# Minibinder design against a Pseudomonadota acylphosphatase

A surface rich in glycine, alanine and proline offers a binder few large side chains to grip, so recognition has to draw on close fit and exposed backbone. This site on an acylphosphatase from Pseudomonadota posed that problem, with such loops lying beside a helix bearing tryptophan and basic residues. Structures and binding effects were all computed, not measured at the bench.

Target sequence: MSEHRSVAIIVRGRVQGVGYRAWTKGVAEARGLAGTVRNRQDGSVEAHLAGPAEAVAAVIEACRQGPPGARVEDLTVSDRAASSPAAGTRGVQILPTA

Starting design, a 68-residue minibinder: MERVYDLLARFFRRYYGDEYSPEVLESRIRVLREMSEEGLKEIARDLYYNGVYKDDEEFKREFEEVLR

A model of the two together, with the target as the first chain:
């Protein structure tokens, strides 16, 4: 049985200006995930993703690589409560830099 | 779709090809096939405004055409 998982991901390294946010959105939507992704002012990328646990796990592993221009130095995953605002929404939205 | 994918693949090979073995590079490029044309254009937009190719007028023109 597939469980639903909601996560927050912080990615550090050469991850801004290389297509990372759009790449994350693309791979996550291909797996049916919903959520958000944005650049942070400290140079990291933040993503909130929700969906089937197996799909979430697969996208996390893809995020460790990123697009060819990315150099992921650190990736932190935190599980989120089932009441995440991203639940039940469609697609992955790129949000303004925070 | 094929035009944006081809542009991105050529760009990644040209500007990031030295960072990976050919096998790793091509596998990461292949992931782009999972994306919609809109998604590929979003990647292209991010790269265009970053300006890595700024001394390559051919790539600059191609990015501008795709993003029209």
């Amino acid at each position: 049985m597939s469980e639903h998982r909601s996560v927050a991901i912080i990615v550090r390294g050469r991850v801004q200006g290389v297509g990372y946010r759009a790449w994350t959105k693309g791979v996550a939507e291909a797996r049916g995930l919903a959520g958000t992704v944005r650049n942070r002012q400290d140079g990291s990328v933040e993503a909130h993703l929700a969906g089937p646990a197996e799909a979430v796990a697969a996208v996390i592993e893809a995020c460790r690589q990123g697009p060819p221009g990315a150099r992921v130095e650190d990736l932190t995953v935190s599980d989120r409560a089932a009441s995440s605002p991203a639940a039940g929404t469609r697609g992955v939205q790129i949000l303004p830099t925070a | 779709m094929e035009r944006v994918y081809d542009l991105l693949a050529r760009f990644f090979r040209r500007y990031y090809g030295d960072e990976y073995s050919p096998e790793v590079l091509e596998s990461r490029i292949r992931v782009l096939r999972e994306m919609s044309e809109e998604g590929l254009k979003e990647i292209a937009r991010d790269l265009y405004y970053n300006g890595v190719y700024k001394d390559d007028e051919e790539f600059k023109r191609e990015f501008e055409e795709v993003l029209r």

At the start, the binder's first two helices and their connecting loop met the target loop around P68. Binder V31 and M35 lay against target W23, while helix 3 ran along the target's G17 to K25 stretch. Each variant was built on and compared with the current lead, initially this design. Edits always name binder residues.

Variant 1. Y16->F + D46->N was expected to hurt binding. In helix 1, F16 kept the tyrosine's contacts with target P68 and G69. In helix 3, N46 still hydrogen-bonded to the target G19 backbone but, being neutral, gave up the salt bridge to target R21. That may have mattered, though binder E19 and N50 also lost polar contacts.

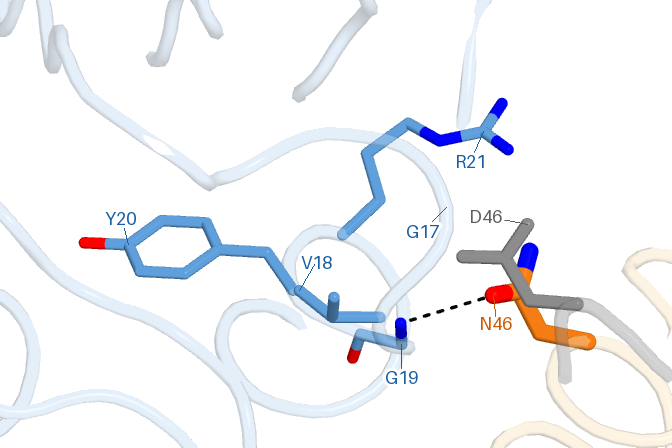
D46->N near target G19 and R21, with the old side chain gray, the new one orange and target residues blue. Here and below, any dashes link polar atoms that lie close in one sampled model; only those that persist from model to model count as bonds in the text.

Variant 2. L32->Y + I43->V + D46->Q reduced predicted binding. In helix 2, L32 had only grazed target W23. In helix 3, I43 had covered target A22 and W23, and D46 had paired with target R21. The variant could not be placed reliably, so its new contacts were unknown.

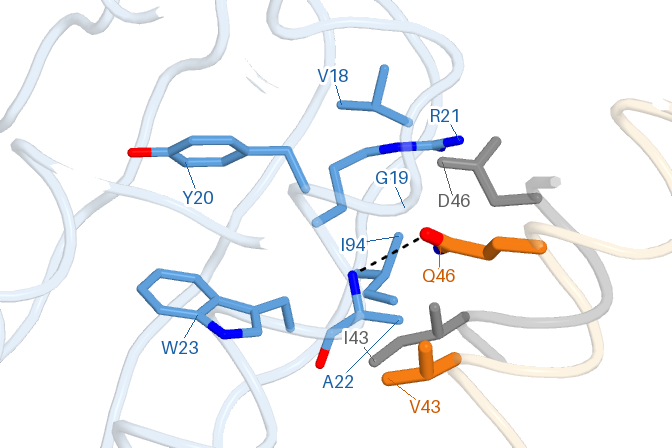
D46->Q and I43->V with target R21, A22 and W23.

Variant 3. L32->Y + D46->Q gave a large predicted loss, again without a dependable pose. Keeping I43 therefore did not rescue the pair. Both edits enlarged side chains, and the second removed the charge facing target R21, but no specific cause could be read.

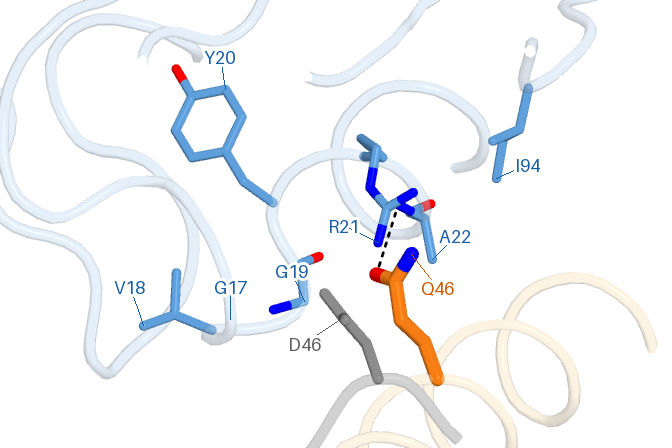
D46->Q with target G19, R21 and A22.

Variant 4. Predicted binding fell with Y16->D + V31->A. D16 traded the ring's contact with target P68 and G69 for a salt bridge to target R14, while binder E19 lost its own bridge to that arginine. In helix 2, alanine hardly reached target W23. The variant seemingly gave up nonpolar contact merely to relocate a charge pair.

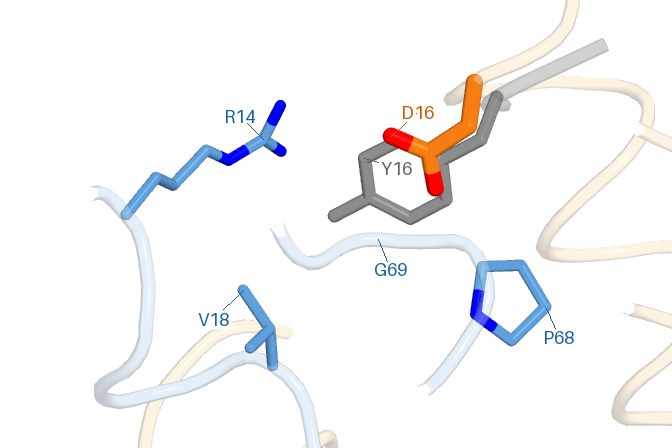
Y16->D with target R14, P68 and G69.

Variant 5. E19->L + V31->T was expected to hurt. Leucine could not replace the salt bridges from helix 1 to target R14 and R71, and threonine put a hydroxyl where valine had met target W23. Either could have contributed, but the pose was too uncertain to tell.

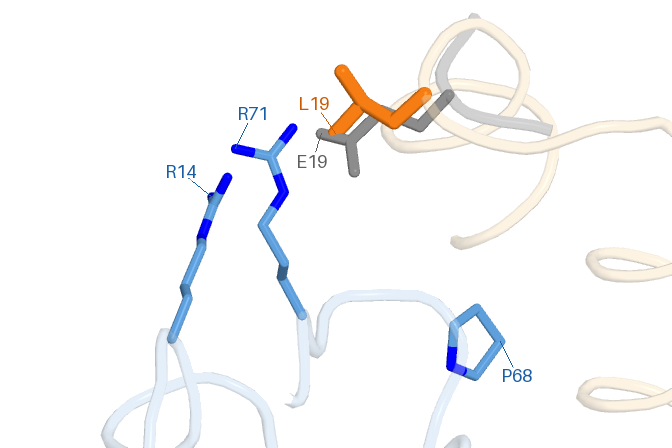
E19->L with target R14, P68 and R71.

Variant 6. For F12->D + E19->D + N50->Y, predicted binding was sharply reduced. The edits put a charge where F12 had touched target P68, shortened the acid serving target R14 and R71, and replaced the helix 3 amide bonded to the target G17 backbone. No trustworthy pose emerged to separate these effects.

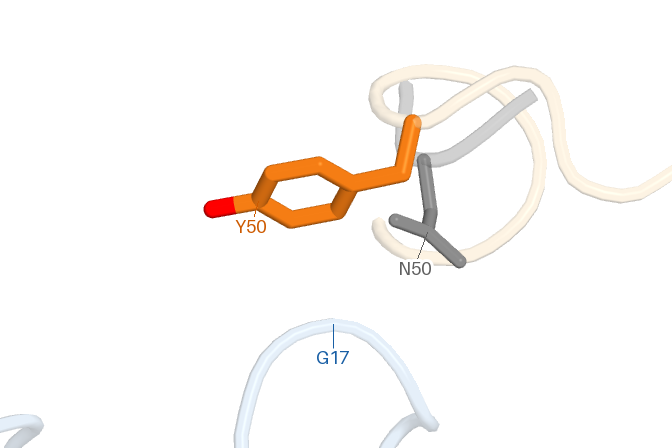
N50->Y beside target G17, with the variant laid onto the earlier design's pose.

Variant 7. M35->F + G39->T improved predicted binding and became the current lead. In the loop before helix 3, F35 kept methionine's contacts with target W23 and G26 and also reached V27. A flat ring plausibly suited the helix surface left open by that glycine. T39, in helix 3, only brushed target A22 and G26, though its share of the gain was not isolated.

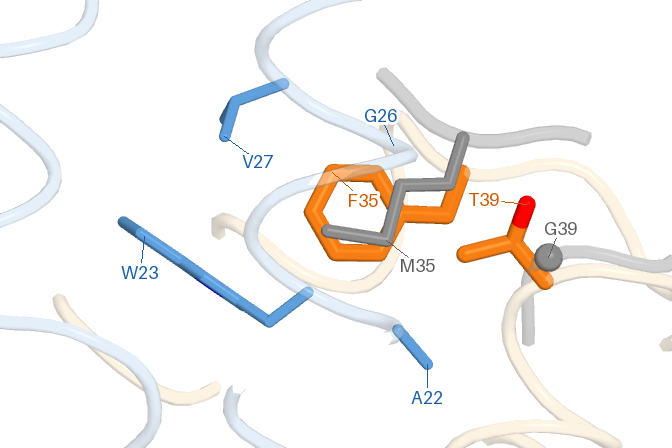
M35->F and G39->T with target A22, W23, G26 and V27.

Variant 8. F12->T + F35->L left predicted binding about the same, and the current lead was kept. T12 still touched target P68, while L35 held target W23 but lost G26 and V27. Binder Y20 also left target P68. New contacts, from binder L32 to that proline and T39 to target G26, may have compensated.

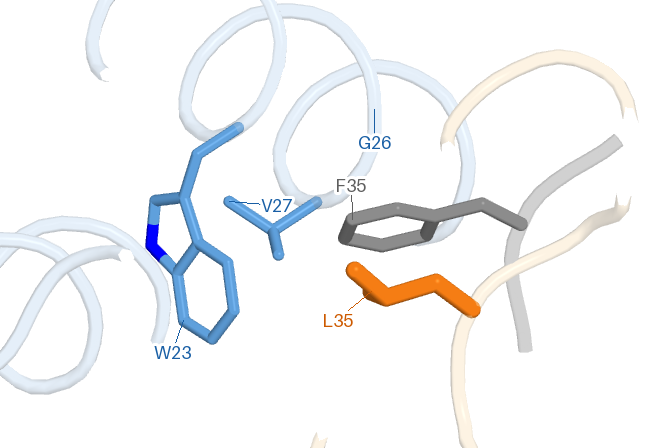
F35->L with target W23, G26 and V27.

Variant 9. A large predicted loss followed L32->Q + N50->I. Q32 made fuller contact with target W23 than leucine had, though it brought a polar group to that ring. I50 scarcely reached target G17 and had no amide to bond to its backbone, and binder E42 lost contact with target K25. The missing hydrogen bond was one plausible cause.

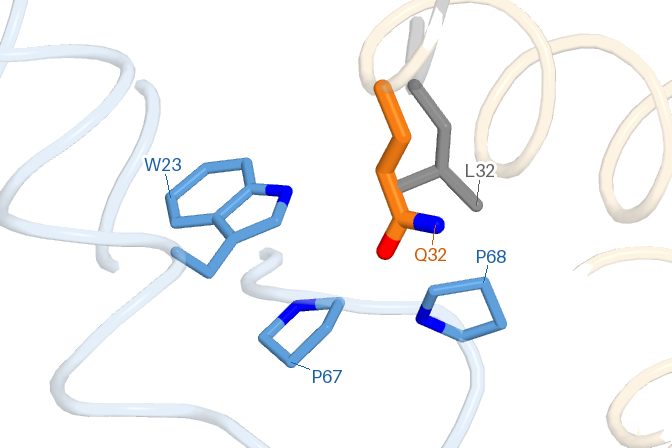
L32->Q with target W23, P67 and P68.

Variant 10. L32->Y + I43->V + D46->Q greatly improved predicted binding and became the current lead. Y32 spanned target W23 and P68, joining the site's helix and loop, while the smaller V43 kept target A22 but released W23. Q46 exchanged the salt bridge and target G19 hydrogen bond for close contact with target R21 and A22 and a bond to the A22 backbone. The same edits had given a predicted loss in variant 2, so their benefit depended on F35, T39 or both. Those residues perhaps helped seat helix 3, where T39 now met target K25.

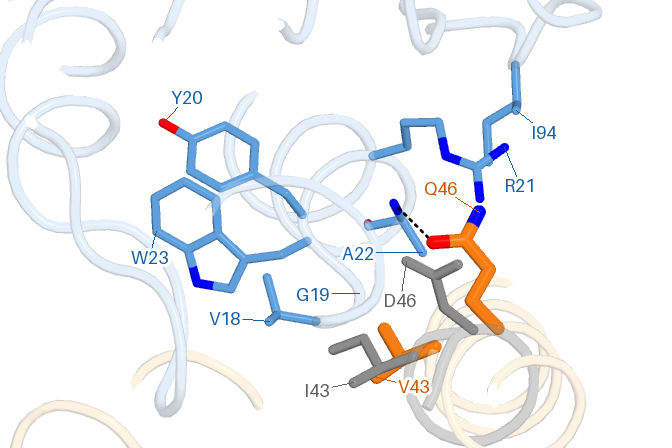
D46->Q and I43->V with target R21, A22 and W23.

Variant 11. R28->A + E34->K, both in helix 2, was expected to hurt. Alanine kept contact with target P68 but could not reach Q65 as arginine had. Position 34 only skimmed target A30 before and after, which pointed toward the truncation, although the charge reversal could also have mattered.

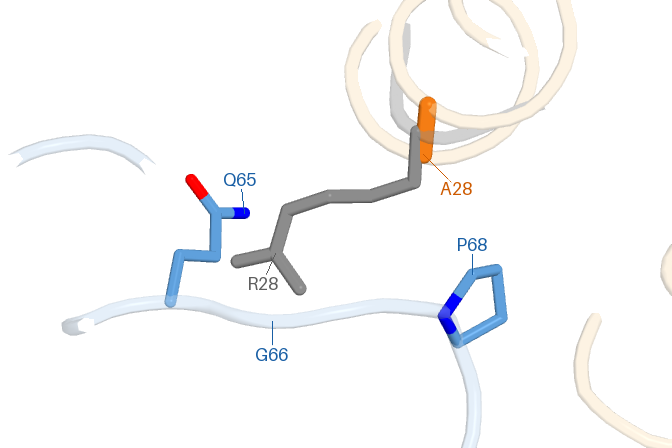
R28->A with target Q65, G66 and P68.

Variant 12. Predicted binding dropped steeply with F12->T + Y16->T + R28->L, and the binder's placement was unreliable. All the replaced residues had touched target P68. Since T12 had been tolerated in variant 8, the other edits, or thinning so much of the proline's cover at once, were likelier causes.

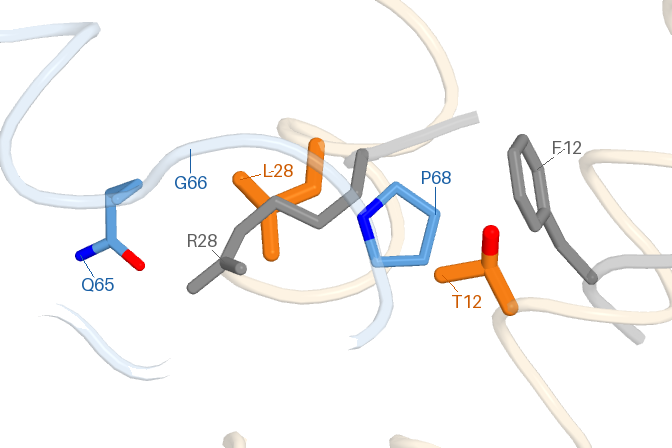
R28->L and F12->T with target Q65, G66 and P68.

Variant 13. Y20->F + Q46->D produced a large predicted loss. In the binder's loop, F20 stayed against target P68 but lacked the hydroxyl for bonding to the G69 backbone. D46 regained target G19 and the R21 salt bridge but lost A22, and binder E42 shifted from target A22 and I94 to K25. The restored charge pair apparently did not offset these changes.

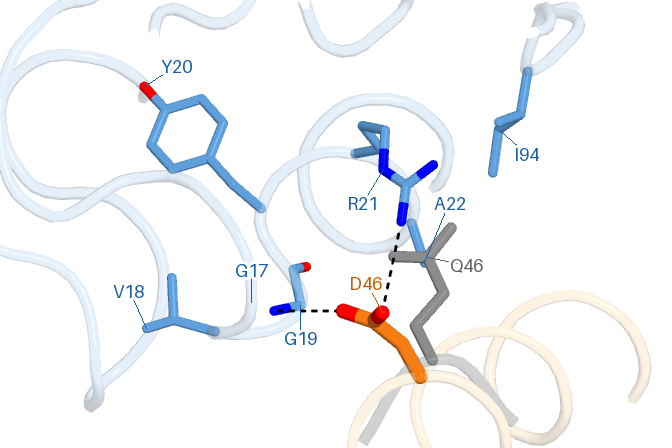
Q46->D with target G19, R21, A22 and I94.

Variant 14. With E19->D + L25->N + V43->A, predicted binding was reduced. The shorter D19 lost the salt bridge to target R14, polar N25 in helix 2 left target P68, and A43 hardly met target A22. Binder Y20 also lost its hydrogen bond. New bonds from binder R28 to the target Q65 and G66 backbone evidently did not compensate.

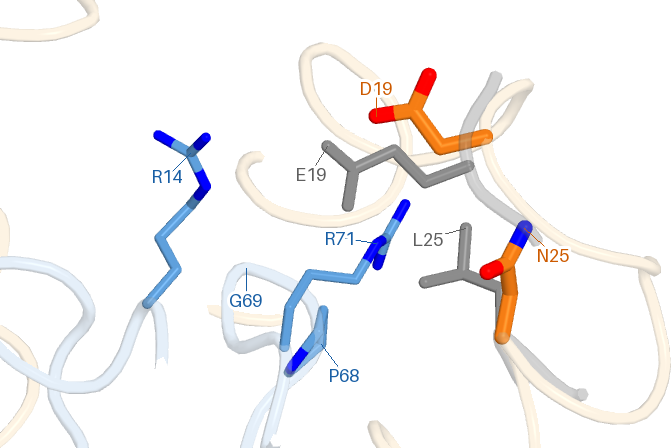
E19->D and L25->N with target R14, P68 and G69.

Variant 15. M1->S + E62->A gave a predicted gain and became the current lead. Neither the N-terminal residue nor position 62 in helix 4 had lasting contact with the target, before or after. Binder Q46 added contact with target G19, but the contacts did not really explain the result.

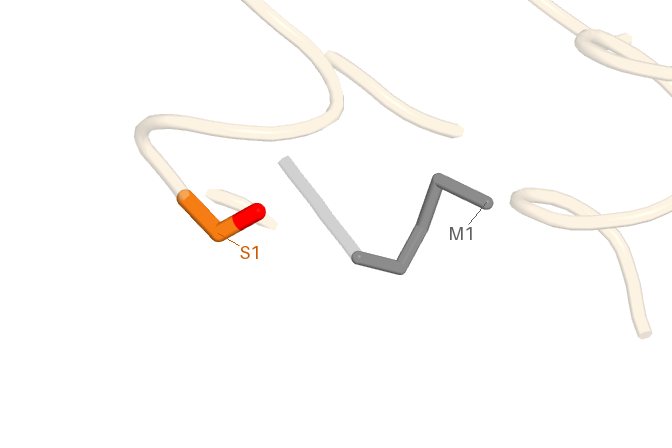
M1->S, with the old binder laid onto the new pose and no target residue close enough to draw.

Variant 16. Y32->L + Q46->D was expected to hurt badly. Leucine lost target P68 and only grazed W23, while D46 again traded target A22 for the R21 salt bridge. Binder T39 also lost target K25, with which binder E42 now formed a salt bridge. The Y32 and Q46 pair thus appeared to matter more than the added charge pairs.

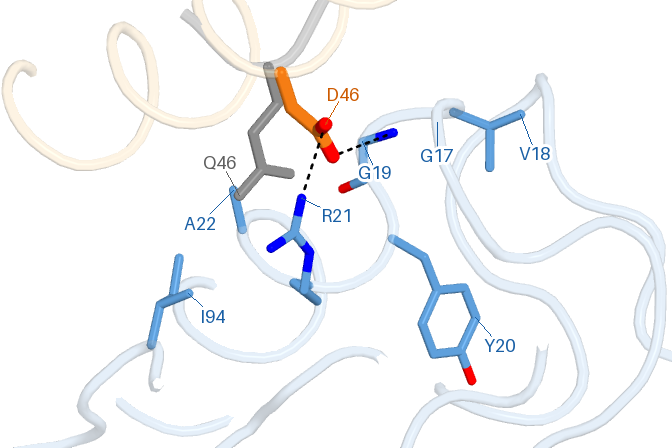
Q46->D with target G19, R21 and A22.

Variant 17. E19->Y + R28->T strongly reduced predicted binding. Y19 found no lasting partner to replace the salt bridge with target R14. T28 touched target W23 and P68 but not Q65. Farther away, binder Q46 lost its contact and hydrogen bond with target A22, suggesting that the binder had shifted.

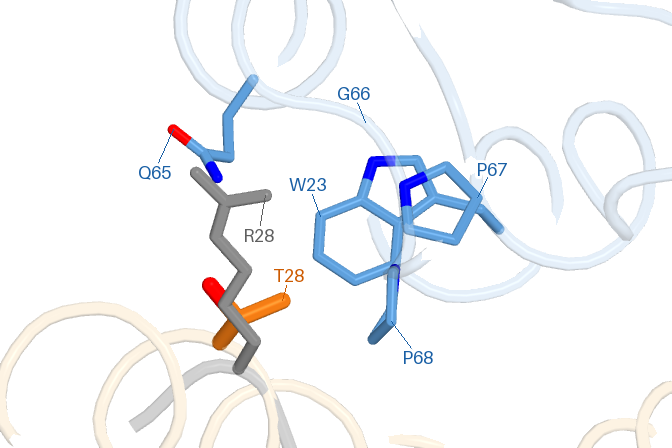
R28->T with target W23, Q65 and P68.

The best design was variant 15, carrying M1->S + L32->Y + M35->F + G39->T + I43->V + D46->Q + E62->A. Its predicted binding was greatly improved over the start, and its interface was modelled with confidence.

Final design: SERVYDLLARFFRRYYGDEYSPEVLESRIRVYREFSEETLKEVARQLYYNGVYKDDEEFKRAFEEVLR

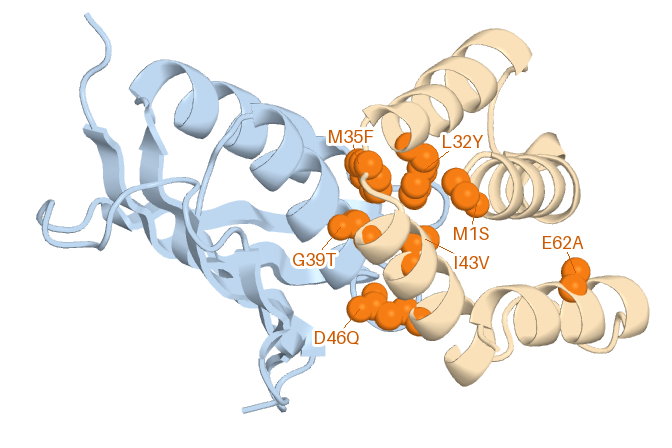
The final complex, target pale blue and binder pale orange, with side chains that differ from the start as orange spheres.

## What the predictions favored

The predictions favored enclosing target P68 with binder F12, Y16, Y20, L25, R28 and Y32, with Y20 also bonding to the target G69 backbone. Around target W23 they favored aromatic rings at binder 32 and 35, although leucine at 35 was tolerated together with threonine at 12.

Along helix 3, the preferred set was compact T39 and V43 against target K25 and A22, E42 against target A22 and I94, and amides at 46 and 50 facing the target's G17 to A22 stretch. Y32, V43 and Q46 were favored as a group, and only once F35 and T39 were present.

Long charged side chains at the edges were worth keeping: binder E19 for target R14 and R28 for target Q65. Every variant replacing either, or N50, gave a predicted loss, though always alongside other edits. The predictions argued against stripping cover from target P68, removing groups that bond to its loop's backbone, and pursuing salt bridges at the expense of close fit.